# A minibinder against a YbhB/YbcL family protein

The starting design was a 64-residue minibinder that laid four strands against a largely β-sheet surface of its target, a YbhB/YbcL family Raf kinase inhibitor-like protein from Erwiniaceae. All structures and outcomes described here were computed, not measured.

Target sequence: MLSRVHTGLFAGLMLCSAGALAAPFTLHSTQFHNAGKLPVAMGGGGQCPGQNVSPQLSWSGAPANTKSYVLLIEDPQGANGLGMTHFLGYGIDSSRHQFAKGDLTGVVGYTPGTNGKNVQDYSGPCPPVNGDIHNYNFTLIATDYAPDALQKGLAREAVMSQLKGHVLASAGLVGQFIMPKK

Starting design: MIIKLDDVELLIERPVGKNYFLYQFKYDLMTYIFYYNRKTDKVYYNGKDFDGENLYEQIQKYKR

Backbone model:
């Protein structure tokens, strides 16, 4: 538990001094703290731990002109270090401020992109049974795209390419998926 | 993309797990995250977004 937010708190104070009227754009979960342990239920299920239940996510402080969001869940250590996208959803209406536990399946409240497992939905962690700890990046991007602007099924690189010039802000959250011992 | 360290707003710099060091930062409206493995001396990041090895080298030179 070394100095875990001291630098961030100082930087946050500097930002608050510069823009005292606006709250920062933040992403958080009721199930884990930034850089904390992810719930086991989030794992992919089947031969993998967990039940493929996406975690609860909440956010606030998006720029006022936000029309929709993009949500990415990625493991940069996945696919032998090439990176693995576990969820890509876009067209998330600006009126939405959270996803409940399990909401990133069934295509409710987002237009599904194609993730790194070639699935148009959430695919939970399935790390090897070798004790490696994988880190998962949750990135929420506020955009000026209308919720229906981008077509269904786009892959990560196509979405990122179309976001050029349309990003208003982003927020990040990190969790570790630690294999249960027994 | 090459990220200039001088243009970075550092949000988190802390150890995570047994062997990793986490960097979370903002650059040009986007929040990025990369990890340094202290045992293997390897950097993990989404290479399609930025050159994380280059950024880590800048960090090392700065700390000298």
């Amino acid at each position: 538990m070394l100095s875990r937010v001291h630098t961030g708190l100082f930087a946050g104070l500097m930002l608050c001094s510069a823009g005292a009227l606006a709250a920062p754009f933040t992403l958080h979960s009721t199930q884990f703290h930034n850089a904390g342990k992810l719930p086991v239920a989030m794992g992919g299920g089947g031969q993998c731990p967990g039940q493929n239940v996406s975690p609860q996510l909440s956010w606030s402080g998006a720029p006022a002109n936000t029309k929709s969001y993009v949500l990415l869940i990625e493991d940069p250590q996945g696919a032998n270090g090439l990176g693995m996208t576990h969820f890509l959803g876009y067209g998330i209406d600006s009126s939405r401020h959270q996803f409940a536990k399990g909401d990133l399946t069934g295509v409710v409240g987002y237009t599904p992109g194609t993730n790194g497992k070639n699935v148009q939905d959430y695919s939970g962690p399935c790390p090897p049974v070798n004790g490696d700890i994988h880190n998962y990046n949750f990135t929420l991007i506020a955009t000026d795209y209308a919720p229906d602007a981008l077509q269904k099924g786009l892959a990560r690189e196509a979405v990122m390419s179309q976001l050029k010039g349309h990003v208003l802000a982003s927020a990040g959250l990190v969790g570790q998926f630690i294999m249960p011992k027994k | 993309m090459i990220i200039k360290l001088d243009d970075v707003e550092l949000l988190i710099e802390r150890p995570v797990g047994k062997n990793y060091f986490l960097y979370q930062f903002k650059y040009d409206l986007m929040t990025y995250i990369f990890y340094y493995n202290r045992k293997t001396d390897k950097v993990y990041y989404n290479g399609k977004d930025f050159d994380g090895e280059n950024l880590y080298e800048q960090i090392q030179k700065y700390k000298r």

Binder residues Leu29 and Thr31 hydrogen-bonded to target Ser170, while Leu22 and Ile33 covered target Val174. From a binder loop, Asn46 hydrogen-bonded to target Glu74 and Asp49 formed a salt bridge with target Arg156. Each variant carried mutations in the binder and was compared with its parent, the best design up to that point.

## The central sheet and its borders

R14F with L22K was predicted to bind more weakly. In the parent, Arg14 lay against target Ala35 and Leu22 against target Val174. The variant could not be placed reliably, so a penalty for putting charge beside valine is only an inference.

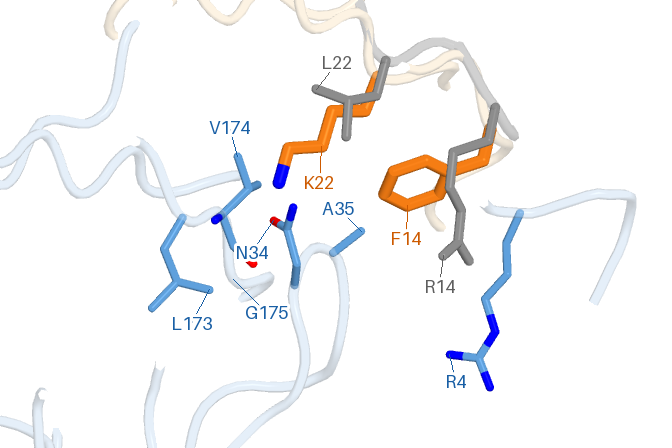
R14F and L22K are laid onto the parent's pose near target Ala35 and Val174, with old side chains gray, new ones orange and target residues blue. In every panel, a dashed line is a polar contact in that particular model; only those that persist from model to model count as bonds in the text.

V16Y with N46R was disfavored by the calculation. Val16 had only grazed target Asn135 and Gln176, and Asn46 had bonded to target Glu74. Arginine could in principle pair with that glutamate, but no dependable model emerged to show where either larger side chain went.

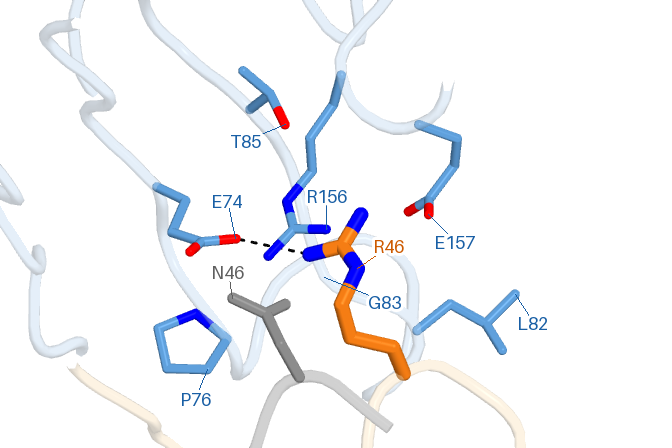
N46R is shown near target Glu74, Pro76 and Arg156.

Y27H with Y35V greatly improved the modelled interface, and this variant became the parent. Neither residue at position 27 made steady contact. Val35 gave up the tyrosine's hydrogen bond to target Asn137 and rested against target Gln77 and Asn135. Elsewhere, Val16 reached target Ile133 and Gln176, and Tyr20 bonded to target Asp132. The smaller side chain may have let the sheet settle differently, although neither mutation was tested alone.

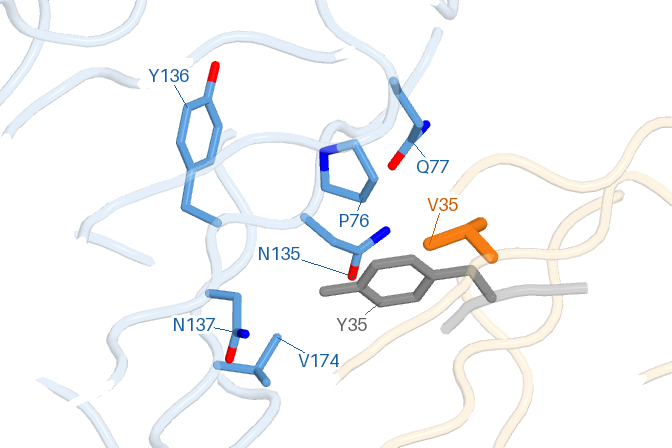
Y35V is shown among target Pro76, Gln77, Asn135 and Asn137.

## Around target Ser170 and Ile141

L29M with T31I was far inferior by the score. Met29 lost the backbone-to-backbone hydrogen bond with target Ser170, and Ile31 merely touched that serine where threonine had hydrogen-bonded to it. This strand edge appeared to need polar partners more than added hydrophobic surface.

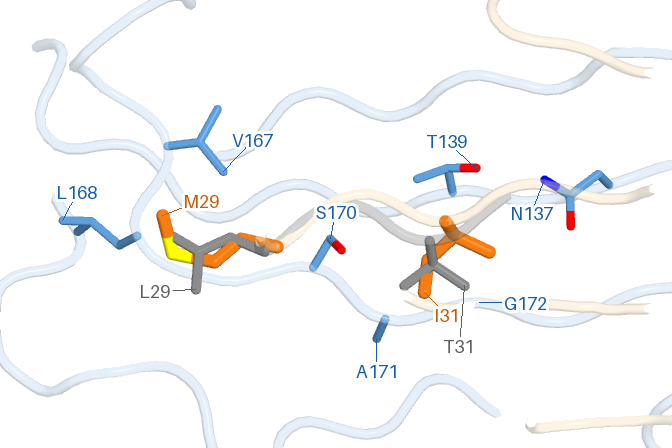
L29M and T31I are shown beside target Leu168, Ser170 and Gly172.

Y20F, N46L and K48I together were predicted to bind much more weakly. Phe20 lost the hydrogen bond to target Asp132, and Leu46 the one to target Glu74. Position 48 moved from target Glu157 to Ile141 as the binder shifted. The new nonpolar contacts apparently did not repay the lost polar ones.

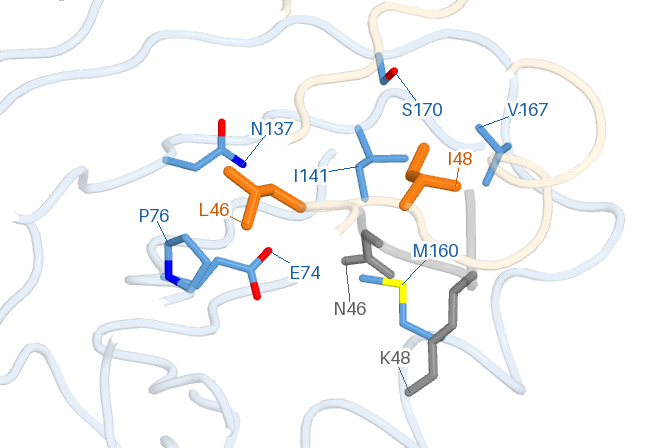
N46L and K48I are shown near target Glu74, Pro76 and Ile141, with the parent laid onto the new pose.

With M30Y and K48Y, the modelled interface deteriorated sharply. Met30 had touched target Ile141 and Val167, whereas Tyr30 lay along target Val167, Leu168 and Ala169. Tyr48 also met target Val167, leaving Glu157. Accommodating both rings may have caused the accompanying shift, which cost Tyr20 its bond to target Asp132.

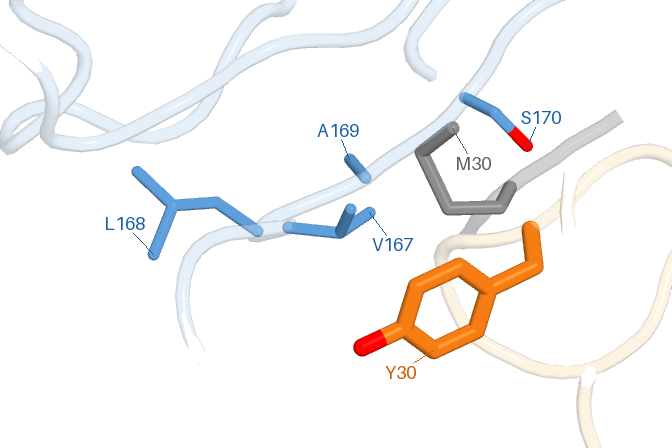
M30Y is shown beside target Val167, Leu168 and Ala169, with the parent laid onto the new pose.

M30F with I33F was strongly disfavored by the calculation. The parent fitted Met30 against target Ile141 and Val167, and Ile33 against target Pro76 and Asn137. Rigid rings may have been too bulky here, but the variant's placement was too uncertain to tell.

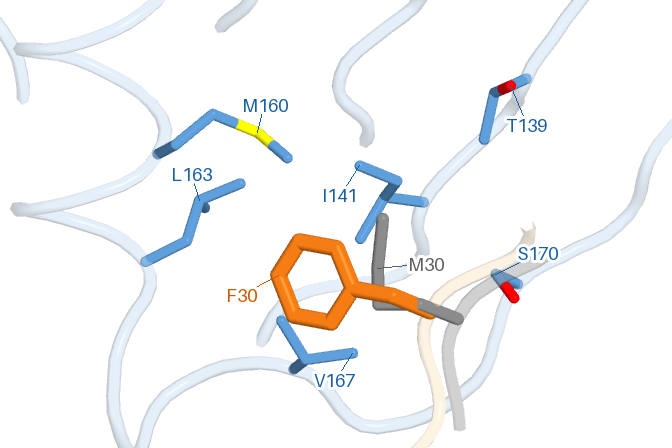
M30F is shown near target Ile141, Met160 and Val167.

V16N, T31Q and Y32L gave a variant far inferior by the score. They replaced the valine against target Ile133, the threonine bonded to target Ser170, and a tyrosine that only brushed target Asn137. With no trustworthy pose, the contacts could not explain the result.

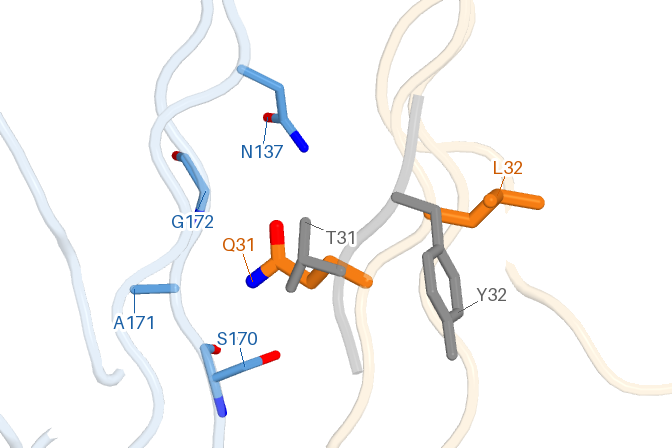
T31Q and Y32L are laid onto the parent's pose near target Asn137 and Ser170.

## Across the sheet to the flanking loops and helix

I12V, V35I and D49Q were predicted to weaken binding greatly. In a shifted pose, Val12 met target Ala35, and Ile35 exchanged target Asn135 for Pro76. Neutral Gln49 lost the salt bridge to target Arg156, a plausible cost that this combination did not isolate.

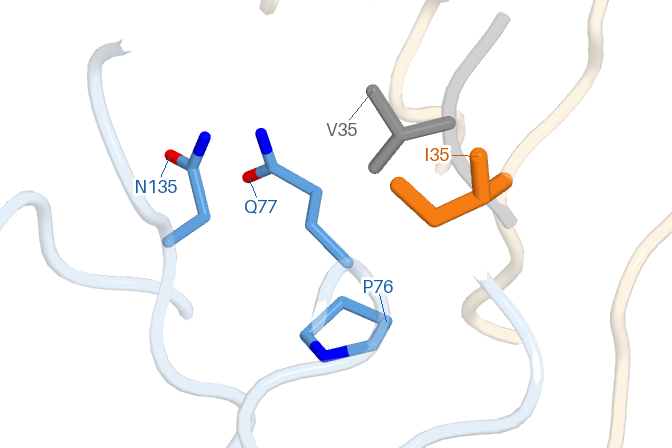
V35I is shown with target Pro76, Gln77 and Asn135.

V16M, L22H and Q24K were disfavored by the calculation. Met16 spread toward target Ala35 and Val174, His22 took over hydrogen bonding to target Asn34 from position 24, and Lys24 bonded to the backbone of target Gly172. Tyr20 traded its bond with target Asp132 for one to the Ile133 backbone. New contacts alone did not make a better design.

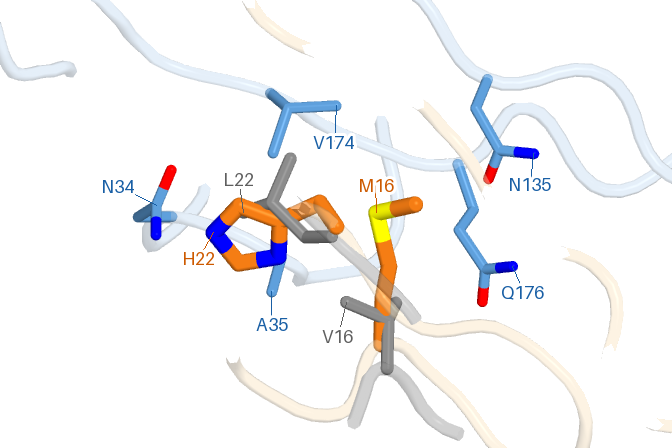
V16M and L22H are shown near target Asn34, Val174 and Gln176, with the parent laid onto the new pose.

L22K, K48R and D49E made the modelled interface deteriorate severely. The original residues had met target Val174, Glu157 and Arg156, respectively, and the variant had no reliable pose. Both variants containing L22K behaved this way, casting suspicion on lysine there without proving it responsible.

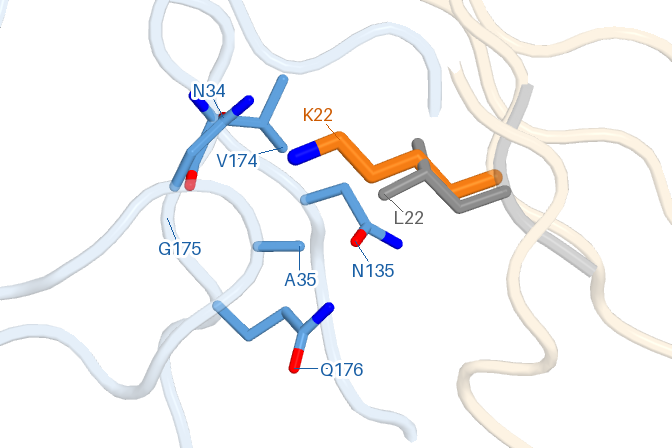
L22K is laid onto the parent's pose near target Asn135 and Val174.

Y20F with K48V was predicted to bind far more weakly. Lacking the hydroxyl, Phe20 left target Asp132 for Gln77, while Val48 moved from target Glu157 to Ile141. The binder shifted, and Met30 lost target Ile141. This echoed the earlier variant that combined Phe20 with a hydrophobic residue at 48, so the two effects remained entangled.

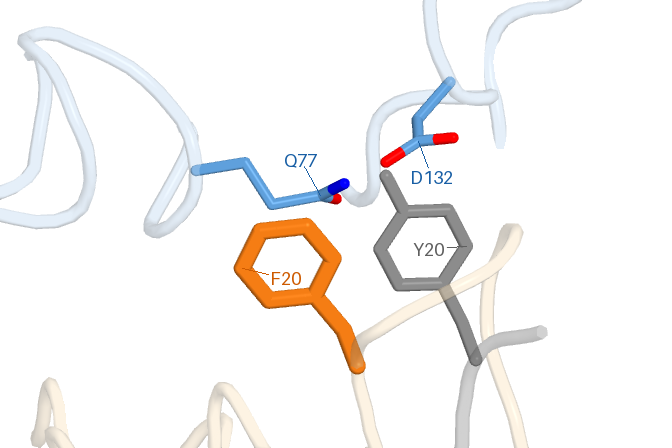
Y20F is shown with target Gln77 and Asp132.

G17Y with Y44N was much inferior by the score. Gly17 had scarcely reached target Ile133, whereas Tyr44 had covered target Pro76, Gln77 and Gly81. No credible pose was obtained, but losing either the aromatic cover or the glycine's flexibility could have mattered.

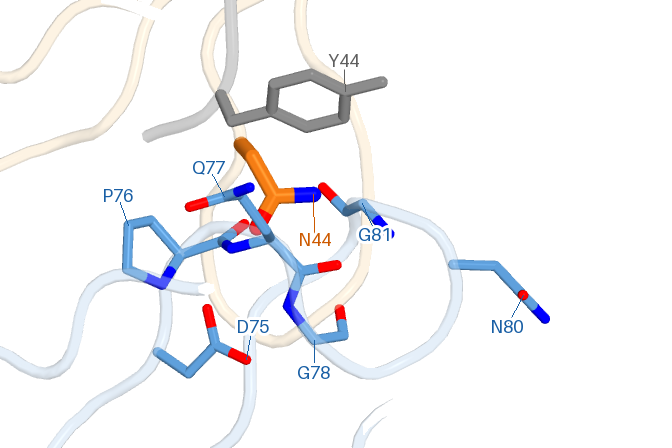
Y44N is laid onto the parent's pose near target Pro76, Gln77 and Gly81.

## The rim at target Val167, Asp132 and Glu74

L11F, L29V and N46S were predicted to bind more tightly as a set and were carried forward. Position 11 made no steady contact before or after. Val29 preserved the contact with target Val167 and the hydrogen bonds to Ser170, which used the binder's backbone. Ser46 touched target Glu74 without the former hydrogen bond. These contacts did not explain the gain.

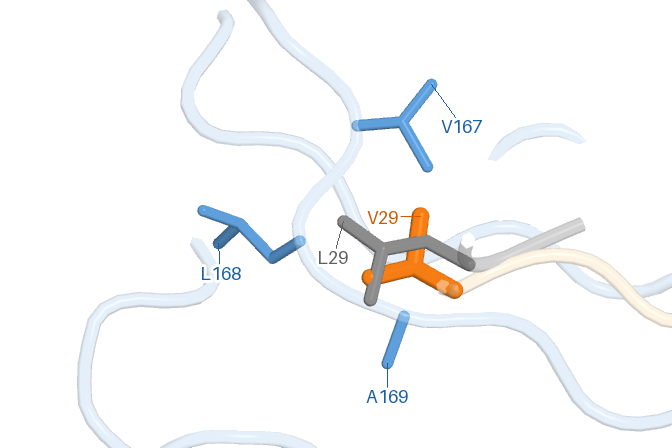
L29V is shown beside target Val167, Leu168 and Ala169.

V16Y with Y20S was heavily disfavored by the calculation. Tyr16 kept target Ile133 but lost Gln176, Ser20 made no lasting contact, and the binder shifted. Serine was probably too short to carry its hydroxyl to target Asp132, although the added bulk at 16 may also have contributed.

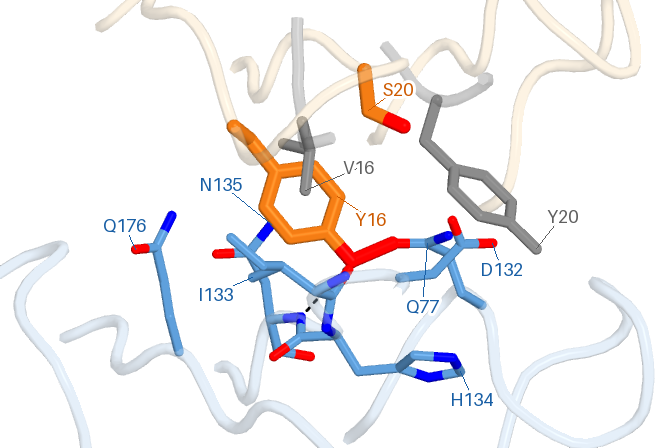
V16Y and Y20S are shown near target Asp132, Ile133 and Gln176.

Y45Q with S46N improved the modelled interface, and both mutations were kept. Gln45, like the tyrosine before it, only skimmed the target. The restored Asn46 lay against target Glu74 and Pro76, hydrogen-bonded to the backbone of target Asp75, and used its own backbone to bond to target Arg156. These bonds may explain the gain, perhaps with help from Gln45, since asparagine had bonded differently when its neighbor was Tyr45.

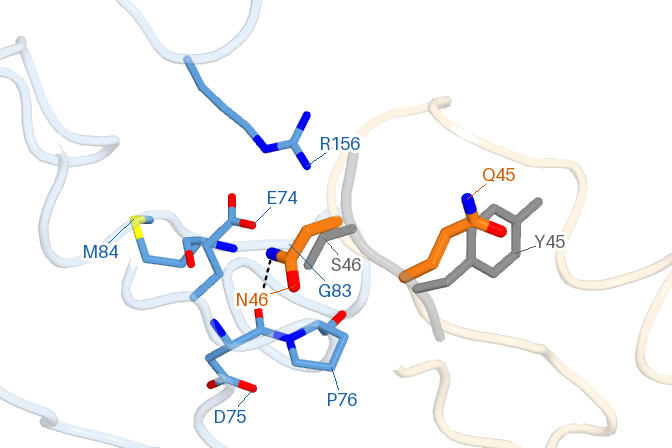
S46N and Y45Q are shown among target Glu74, Asp75, Pro76 and Arg156.

## The whole interface

This last variant was the best overall, far superior to the start by the score, and its interface was predicted with confidence. It carried L11F, Y27H, L29V, Y35V and Y45Q, with position 46 back at asparagine.

Final design: MIIKLDDVELFIERPVGKNYFLYQFKHDVMTYIFVYNRKTDKVYQNGKDFDGENLYEQIQKYKR

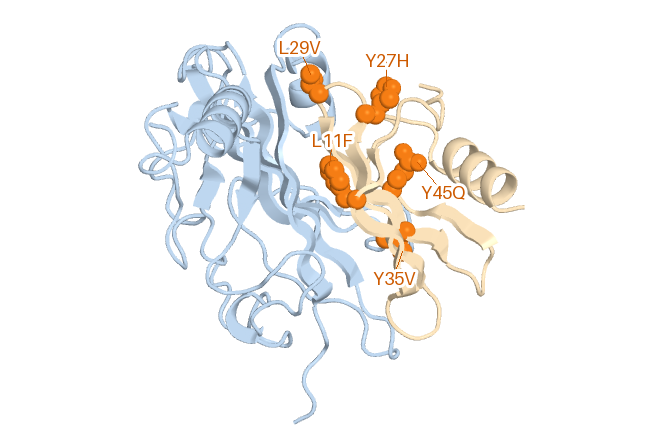
The final complex is shown with the target pale blue, the binder pale orange and the side chains that differ from the start as orange spheres.

The predictions favor a binder with aliphatic side chains of modest size across its sheet: Val16 at target Ile133, Leu22 and Ile33 at target Val174, Met30 at target Ile141 and Val167, and Val35 at target Gln77 and Asn135. Tyr44 adds an aromatic cover for the target loop around Pro76.

Around that surface, they favor well-placed polar groups: the backbone of residue 29 and the small, hydroxyl-bearing Thr31 at target Ser170, Tyr20 reaching target Asp132, Gln24 at target Asn34, Asn46 beside target Glu74 and Asp75, and Asp49 opposite target Arg156.

They disfavor variants with aromatic rings at binder positions 16, 30 or 33, lysine at 22, hydrophobic replacements for Lys48, or loss of Tyr20, Thr31, Tyr44 or Asp49. Because every variant combined mutations, these preferences are inferred from patterns, and the recurring ones deserve the most weight.